# Interface edits to an antibody Fv against an S4 domain protein

The starting design was an antibody Fv modelled against an RNA-binding S4 domain-containing protein from Bacillota.

Target: MNTVMIGIKTDFIKLDQFLKFAGIAESGSYAKMMILDGTVSVNGQICTQRGKKLYSDDIVEIEDYDEIFKVTKEEE

Starting design: VH: QVQLVQSGAEVKKPGSSVKVSCKASGYDFDNGLISWVRQAPGQGLEWIGGIILITGKINYNAKFQGRVTITVDKSTTTAYMELSSLRSEDTAVYFCARHLNDPDKPSMWVWGQGTTVTVSS VL: DIQMTQSPSSLSASVGDRVTITCKASQSVGYFLAWYQQKPGKAPKFLIYAISLRASGVPDRFSGSGSGTDFTLTISSLQPEDFATYFCQQSKGIPFTFGQGTKLEIK

Here is the predicted structure of the unmutated complex.
């Protein structure tokens, strides 16, 4: 398993915004489709909520991806 | 407040089918997913399959594919699992379980009470 | 299929004891690792997810750890209500699979 750190400057990012921000989804429509189809998991559990808030240390995993995406807080 | 209530116990002969119901209440039915899991007497847990409620996407354990059908009726907020061509080794307690999403809260799983299915001559 | 193997199969312990149950996956499961508690005649209860996160309402005497293929559930001070069977579960790959269970009995 290869972990990719994704730094955010805010306290949280919503899951659909995260997928776009991390370059996983090219558009909001694609992010929405991925989430509603149950292909995205947050902390080991399938998440179908586009508005799920992701904080530092939260783990995003995607069906058929080898990478694990970890949310981190950027330093100031 | 979130509940899953399953249909009652069944006694079946080999070769027949069983359809277990799982009535959900207390949350928007489209939220999350429902999994079906069984447990043979004195044994561990075996995942049968699951359905993503908002899209209707279904995944089955290949061991059961061809014999199992998972369906939902959104008007009655009820999920069903039908297992055909029953064998004695299908004797088990069958559970439905529901994963619920919340934007701000930890993951939550709610389990039905179980439905005993006995397959005997 | 990803196999999940638990150790030990059964364990006798006294109230107040610290107990450890292990679970080994046949391949890496990432953070798709959960633990369930089950009492006789009842449905499993969601206990730990993402290796180490406690489900809602789970006392902090329950903790999970591990990585890759090797995982541990620890109960720091056993209570009377903790005597049950414990299962690990992976949800990395379909079919989702459970360990064979560890029965925790009163000594």
């Amino acid at each position: 398993m290869n972990t990719v750190m994704i730094g955010i400057k805010t306290d949280f990012i919503k899951l659909d915004q995260f997928l776009k921000f991390a370059g996983i989804a090219e558009s909001g429509s694609y992010a929405k489709m991925m989430i509603l189809d149950g292909t995205v998991s947050v902390n080991g559990q399938i998440c179908t909520q586009r508005g799920k808030k992701l904080y530092s240390d939260d783990i995003v995993e995607i069906e058929d991806y080898d990478e694990i995406f970890k949310v981190t807080k950027e330093e100031e | 407040q979130v509940q899953l209530v399953q249909s009652g116990a069944e006694v079946k002969k080999p070769g027949s089918s069983v359809k277990v119901s799982c009535k959900a209440s207390g949350y928007d039915f489209d939220n999350g997913l429902i999994s079906w899991v069984r447990q043979a007497p004195g044994q561990g847990l075996e995942w049968i399959g699951g359905i993503i409620l908002i899209t209707g996407k279904i995944n089955y354990n290949a061991k059961f594919q061809g014999r199992v059908t998972i369906t939902v009726d959104k008007s009655t907020t009820t999920a069903y699992m039908e297992l055909s061509s029953l064998r004695s080794e299908d004797t088990a307690v069958y559970f439905c379980a529901r994963h619920l999403n919340d934007p701000d809260k930890p993951s939550m799983w709610v389990w039905g009470q179980g439905t005993t299915v006995t397959v005997s001559s | 299929d990803i196999q999940m193997t638990q150790s030990p199969s059964s364990l006798s312990a006294s109230v107040g004891d610290r107990v450890t149950i292990t679970c080994k996956a046949s391949q890496s499961v990432g953070y798709f690792l959960a633990w369930y508690q089950q009492k006789p005649g009842k449905a499993p209860k969601f206990l730990i997810y993402a290796i180490s996160l406690r489900a809602s309402g789970v006392p902090d005497r329950f903790s999970g750890s591990g990585s890759g293929t090797d995982f541990t559930l620890t109960i720091s001070s056993l209570q009377p209500e903790d005597f049950a069977t414990y299962f690990c579960q992976q949800s990395k790959g379909i079919p989702f699979t459970f360990g064979q269970g560890t029965k925790l009995e009163i000594k």

Numbering is sequential along each chain, not by an antibody scheme. Binder residues are labelled VH or VL, and unlabelled residues belong to the target.

CDR-H3 lay along the target loop from Q45 to K53, while CDR-H2 reached helical L36 and loop residue E63. VL covered N43, G44 and the strand residues S41, I59, E61 and I68. All structures and effects of edits were computed, not measured. Each candidate was compared with the baseline, the best design up to that point.

## VL Y49L/K92I

Framework residue VL Y49 rested against N43 and Q45, and VL K92 in CDR-L3 against M1. Swapping in leucine and isoleucine gave a far weaker predicted binder. No reliable pose emerged. Losing the aromatic ring may have mattered, but the edits were not separated.

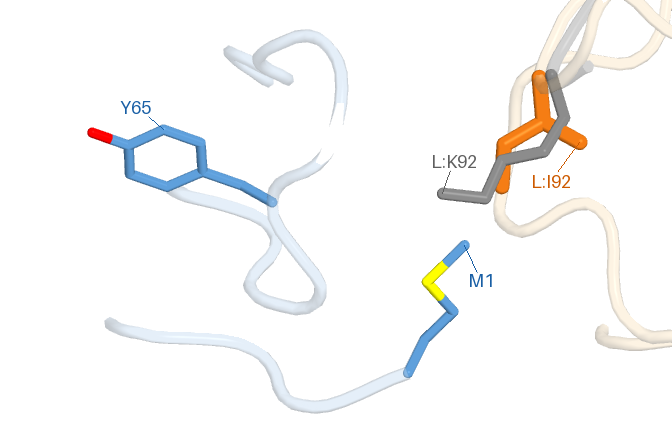
VL K92I laid onto the baseline pose near M1 and Y65, with the old side chain gray, the new one orange and target residues blue. Here and below, any dashes link polar atoms that lie close in one sampled model; the text goes by what most predictions agree on, which may be fewer bonds.

## VH N101R

VH N101 in CDR-H3 hydrogen-bonded to the backbone of I46, T48 and Q49 and to the T48 side chain, and packed against C47 and Q49. With arginine there, the variant was predicted to bind far less strongly than the baseline. Its placement was uncertain. A long cation probably suited this closely fitted site near K52 poorly.

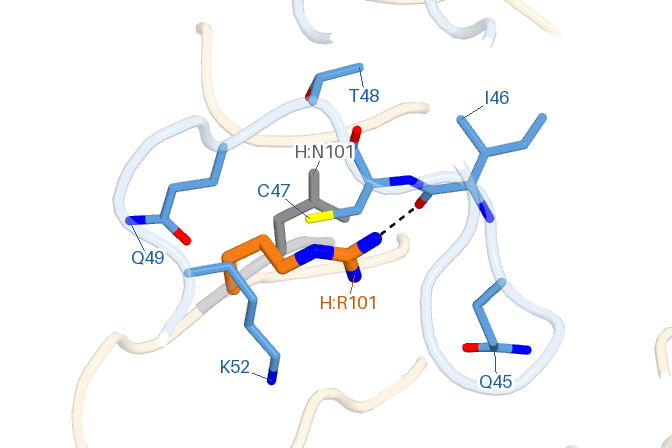
VH N101R with target residues Q45 to Q49 and K52.

## VH T55Y

VH T55 in CDR-H2 leaned on L36. The tyrosine variant showed greatly reduced predicted binding. It could not be placed reliably, perhaps because the ring was too large to sit against the helix.

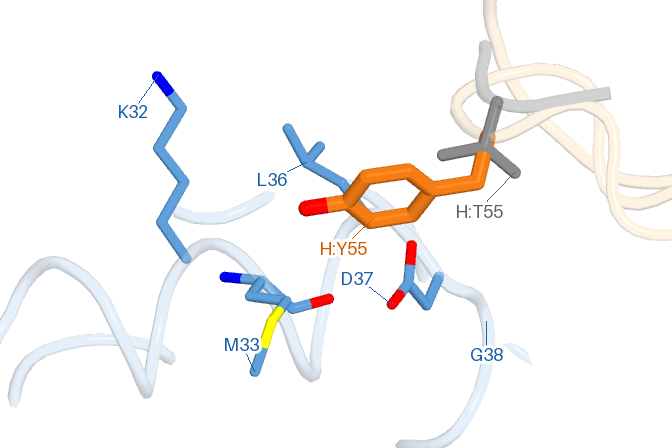
VH T55Y laid onto the baseline pose near L36, D37 and G38.

## VL G30S

VL G30 in CDR-L1 only grazed M1 and E61. Introducing serine gave much tighter predicted binding, and this candidate became the baseline. The serine hydrogen-bonded to E61, while VL K92 lost its packing against M1. The gain likely came from offering the carboxylate a hydroxyl partner, which glycine lacks.

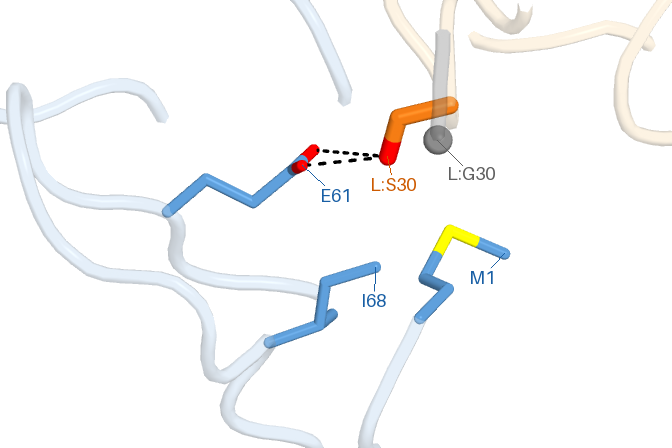
VL G30S with M1, E61 and I68.

## VH I54H/S107N

VH I54 in CDR-H2 brushed L36, and VH S107 in CDR-H3 sat against Q45. With histidine and asparagine swapped in, the Fv ended up a weaker predicted binder. The histidine packed against L36 and VL Y49 gained contact with Q45, but the asparagine only skimmed Q45 and K52. Either edit could have caused the decline.

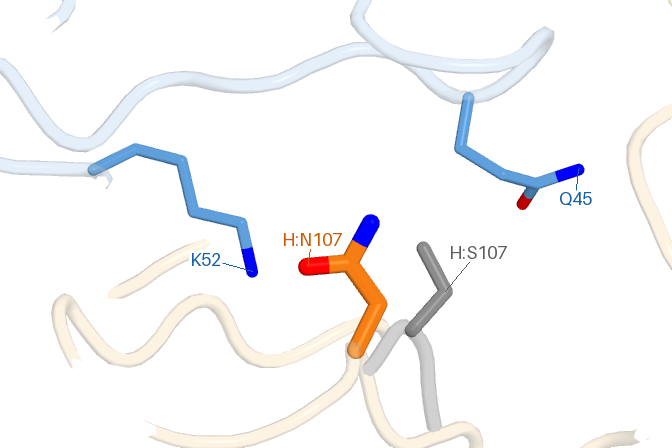
VH S107N with Q45 and K52.

## VL F96W

VL F96 in CDR-L3 had no consistent contact with the target. The tryptophan variant was computed to bind more strongly than the baseline and was carried forward. The larger ring just reached I46. It may have filled spare space, although so light a contact hardly explained the gain.

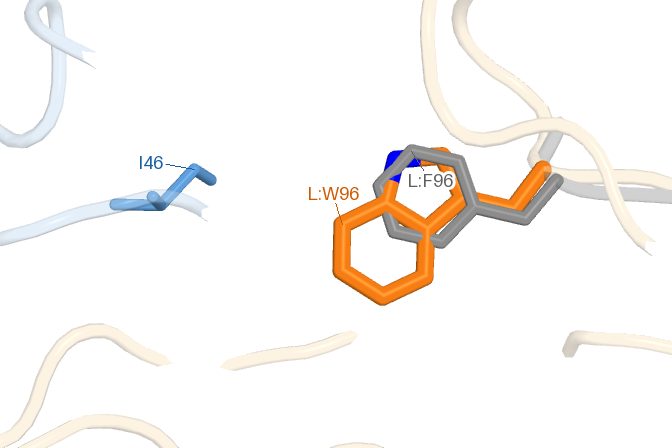
VL F96W with I46.

## VH P103A

The backbone of VH P103 in CDR-H3 hydrogen-bonded to that of K53. The alanine variant showed essentially unchanged predicted binding, and proline was retained. The bond persisted, suggesting that it did not need the proline ring.

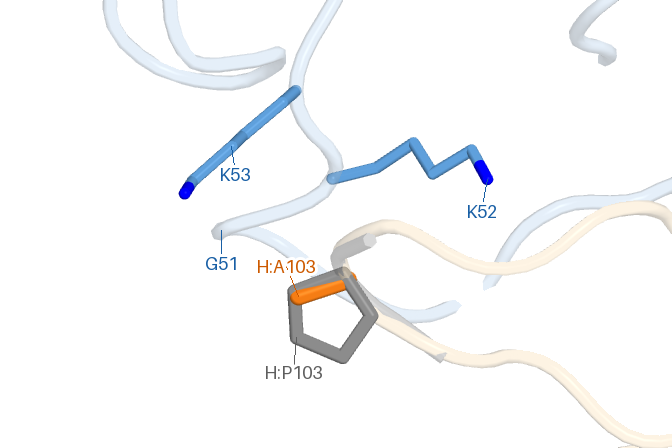
VH P103A with G51, K52 and K53.

## VL A50V/S91T

VL A50 in CDR-L2 lay against N43, and VL S91 in CDR-L3 lightly touched G44. Introducing valine and threonine led to much looser predicted binding. Valine still met N43, threonine hydrogen-bonded to the G44 backbone, and VL W96 packed against I46, but VH N101 lost its bond to the T48 side chain. One or both branched residues may have shifted the loop's seating.

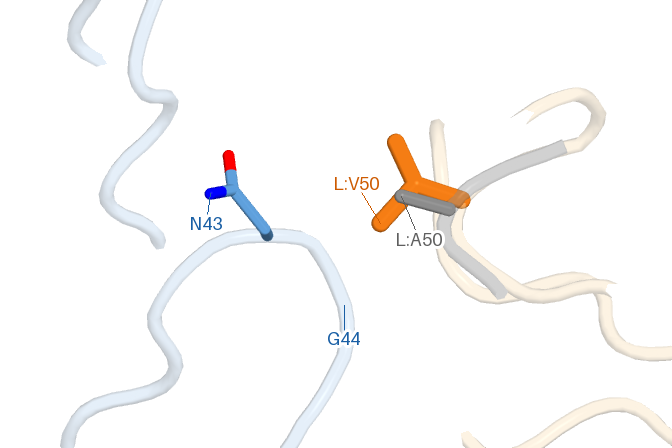
VL A50V with N43 and G44.

## VL Y31R

VL Y31 in CDR-L1 covered I59. Swapping in arginine left a far weaker predicted binder with no dependable pose. This hydrophobic strand surface presumably suited an aromatic ring better than a charged group.

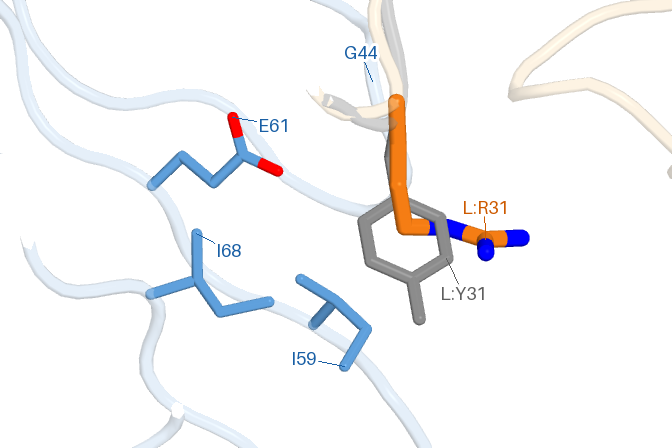
VL Y31R with I59, E61 and I68.

## VH I52H

VH I52 in CDR-H2 made glancing contact with L36, D37, G38 and T48. The histidine variant was predicted to bind far less strongly than the baseline, and its pose was unresolved. The sparse contacts did not explain so large a loss, though isoleucine may have helped shape CDR-H2.

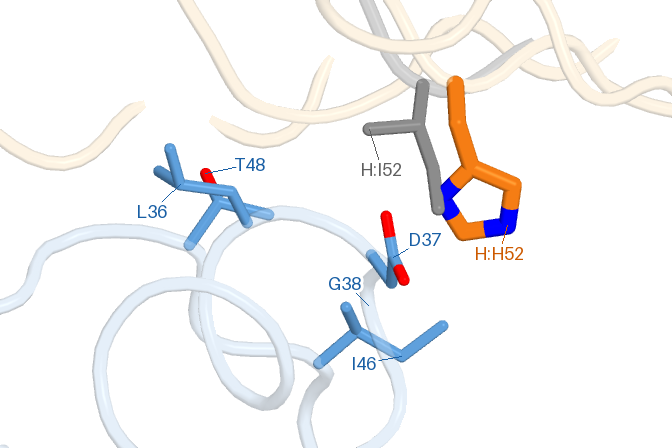
VH I52H laid onto the baseline pose near L36, D37, G38 and T48.

## VH N101W/W109S

VH N101 engaged C47, T48 and Q49, while VH W109, also in CDR-H3, hydrogen-bonded to Q45. The N101W/W109S variant showed sharply reduced predicted binding. No trustworthy pose was obtained. Crowding at the loop and removal of a Q45 partner were both plausible causes.

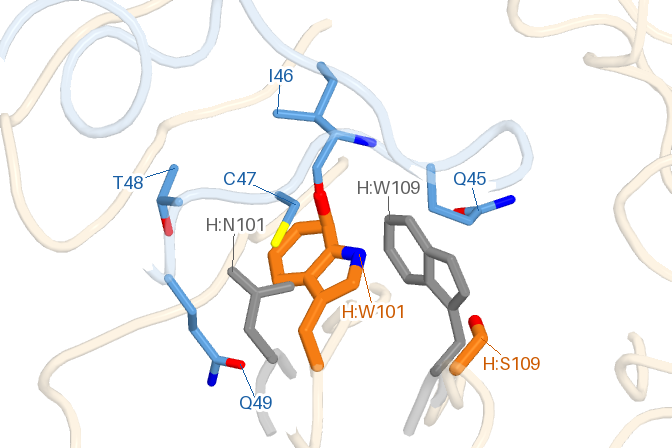
VH N101W/W109S with target residues Q45 to Q49.

## VH N101Y/S107A

VH N101 hydrogen-bonded to T48, and VH S107 rested on Q45. Introducing tyrosine and alanine produced much looser predicted binding. Tyrosine spread over I46 to Q49 and bonded to the I46 backbone rather than T48, while alanine scarcely reached Q45. VH H99 gained a hydrogen bond to Q45, but the VH K57 salt bridge to E63 and the VH P103 bond to K53 disappeared. The ring may have displaced its neighbours, although its effect was not isolated.

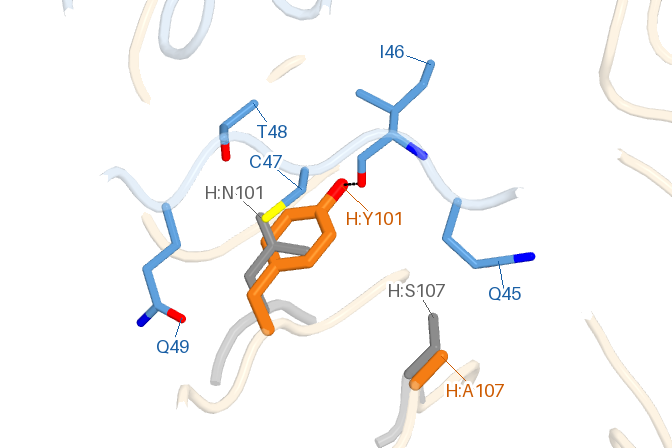
VH N101Y/S107A with target residues Q45 to Q49.

## VH I52N/D104A

VH I52 skimmed L36 to G38 and T48, and VH D104 in CDR-H3 packed against K53 in a salt bridge. With asparagine and alanine in their places, the Fv was a far weaker predicted binder and had no settled pose. Losing the charge pair may have contributed, but VH I52 had already proved sensitive to replacement.

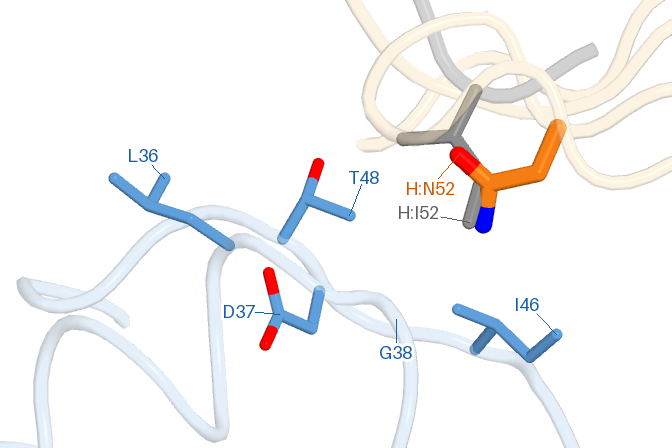
VH I52N with L36, D37, G38 and T48.

## VH W109L

VH W109 hydrogen-bonded to Q45. The leucine variant was computed to bind less strongly than the baseline. Leucine made no lasting target contact. VH H99 exchanged its bond to the I46 backbone for one to Q45, and the VH G32 backbone bonded to T48. These adjustments apparently did not make up for the missing indole.

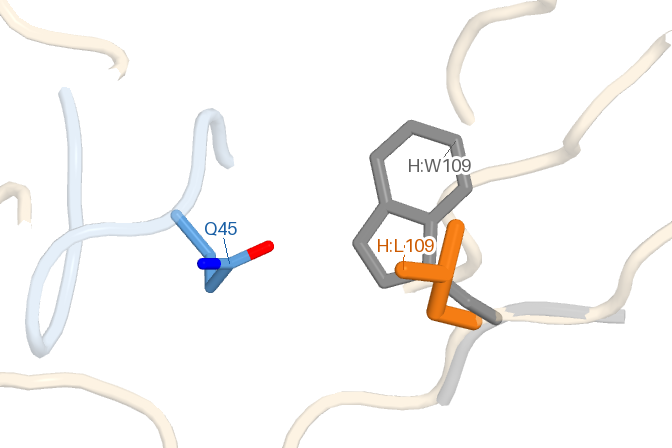
VH W109L with Q45.

## VH T55N/N101E

VH T55 lay against L36, while VH N101 bonded to T48 and contacted C47 and Q49. The T55N/N101E variant showed improved predicted binding and became the baseline. VH N55 hydrogen-bonded to the backbone of L36 and D37, and VH E101 preserved the earlier contacts while also packing against T48.

Nearby, VH I54 settled against T48, VH H99 against Q45, and the VH D102 backbone bonded to Q49. VH K57 lost its links to D37 and E63, and VH H99 its bond to I46. The amide likely suited the exposed backbone, and the acid may have suited a loop bearing K52 and K53, but neither edit could be credited alone.

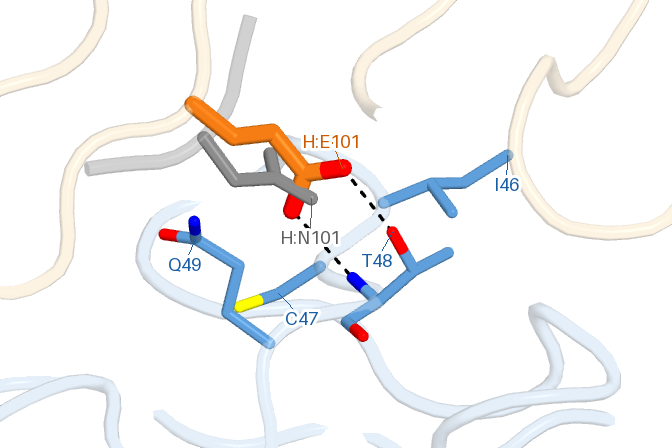
VH N101E with I46, C47, T48 and Q49.

## VH I54M

VH I54 now rested on T48. Introducing methionine gave looser predicted binding. Methionine contacted both L36 and T48, and VH E101 gained a bond to the Q49 backbone, so the contacts did not explain the loss. The more rigid, branched isoleucine may simply have fitted better.

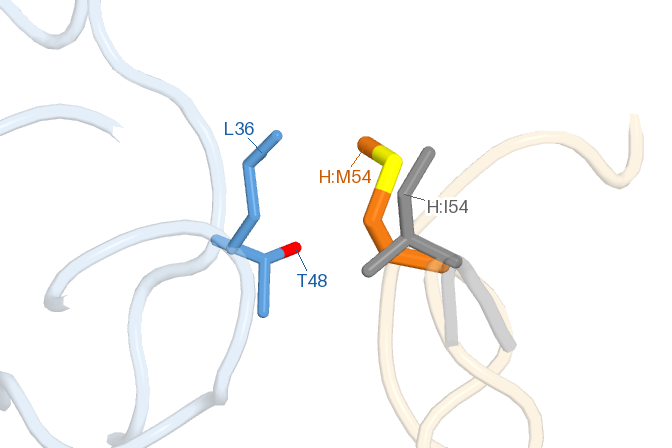
VH I54M with L36 and T48.

## VH T55N/N101E with VL G30S/F96W

The best design combined VL G30S/F96W with VH T55N/N101E. It was predicted to bind far more strongly than the start, with a confidently modelled interface.

Final design: VH: QVQLVQSGAEVKKPGSSVKVSCKASGYDFDNGLISWVRQAPGQGLEWIGGIILINGKINYNAKFQGRVTITVDKSTTTAYMELSSLRSEDTAVYFCARHLEDPDKPSMWVWGQGTTVTVSS VL: DIQMTQSPSSLSASVGDRVTITCKASQSVSYFLAWYQQKPGKAPKFLIYAISLRASGVPDRFSGSGSGTDFTLTISSLQPEDFATYFCQQSKGIPWTFGQGTKLEIK

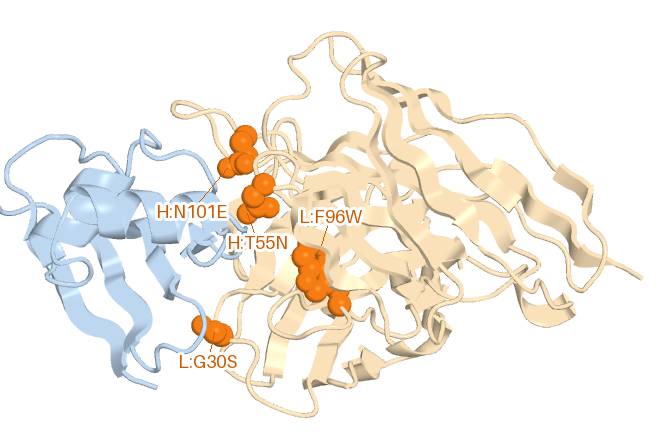
The whole final complex, with the target pale blue, the binder pale orange and side chains differing from the start as orange spheres.

The predictions favored a binder that followed the target's Q45 to K53 loop closely with CDR-H3. That meant a modestly sized hydrogen-bonding partner for T48 at VH 101, best as glutamate paired with VH N55 against the L36 and D37 backbone. Tryptophan was preferred at VH 109 for Q45. Aspartate at VH 104 paired with K53, though it was never tested alone, and VH 103 accepted proline or alanine. In VL, the predictions favored a small hydroxyl at position 30 for E61, an aromatic ring at 31 over I59 and I68, and tryptophan at 96.

They disfavored arginine at VH 101 or VL 31, tyrosine at VH 55, and the tested replacements of VH I52 and I54. Paired edits also argued, less directly, against aromatic residues at VH 101, added branching at VL 50 and 91, and VL Y49L/K92I. Extra contacts alone were an unreliable guide to stronger predicted binding.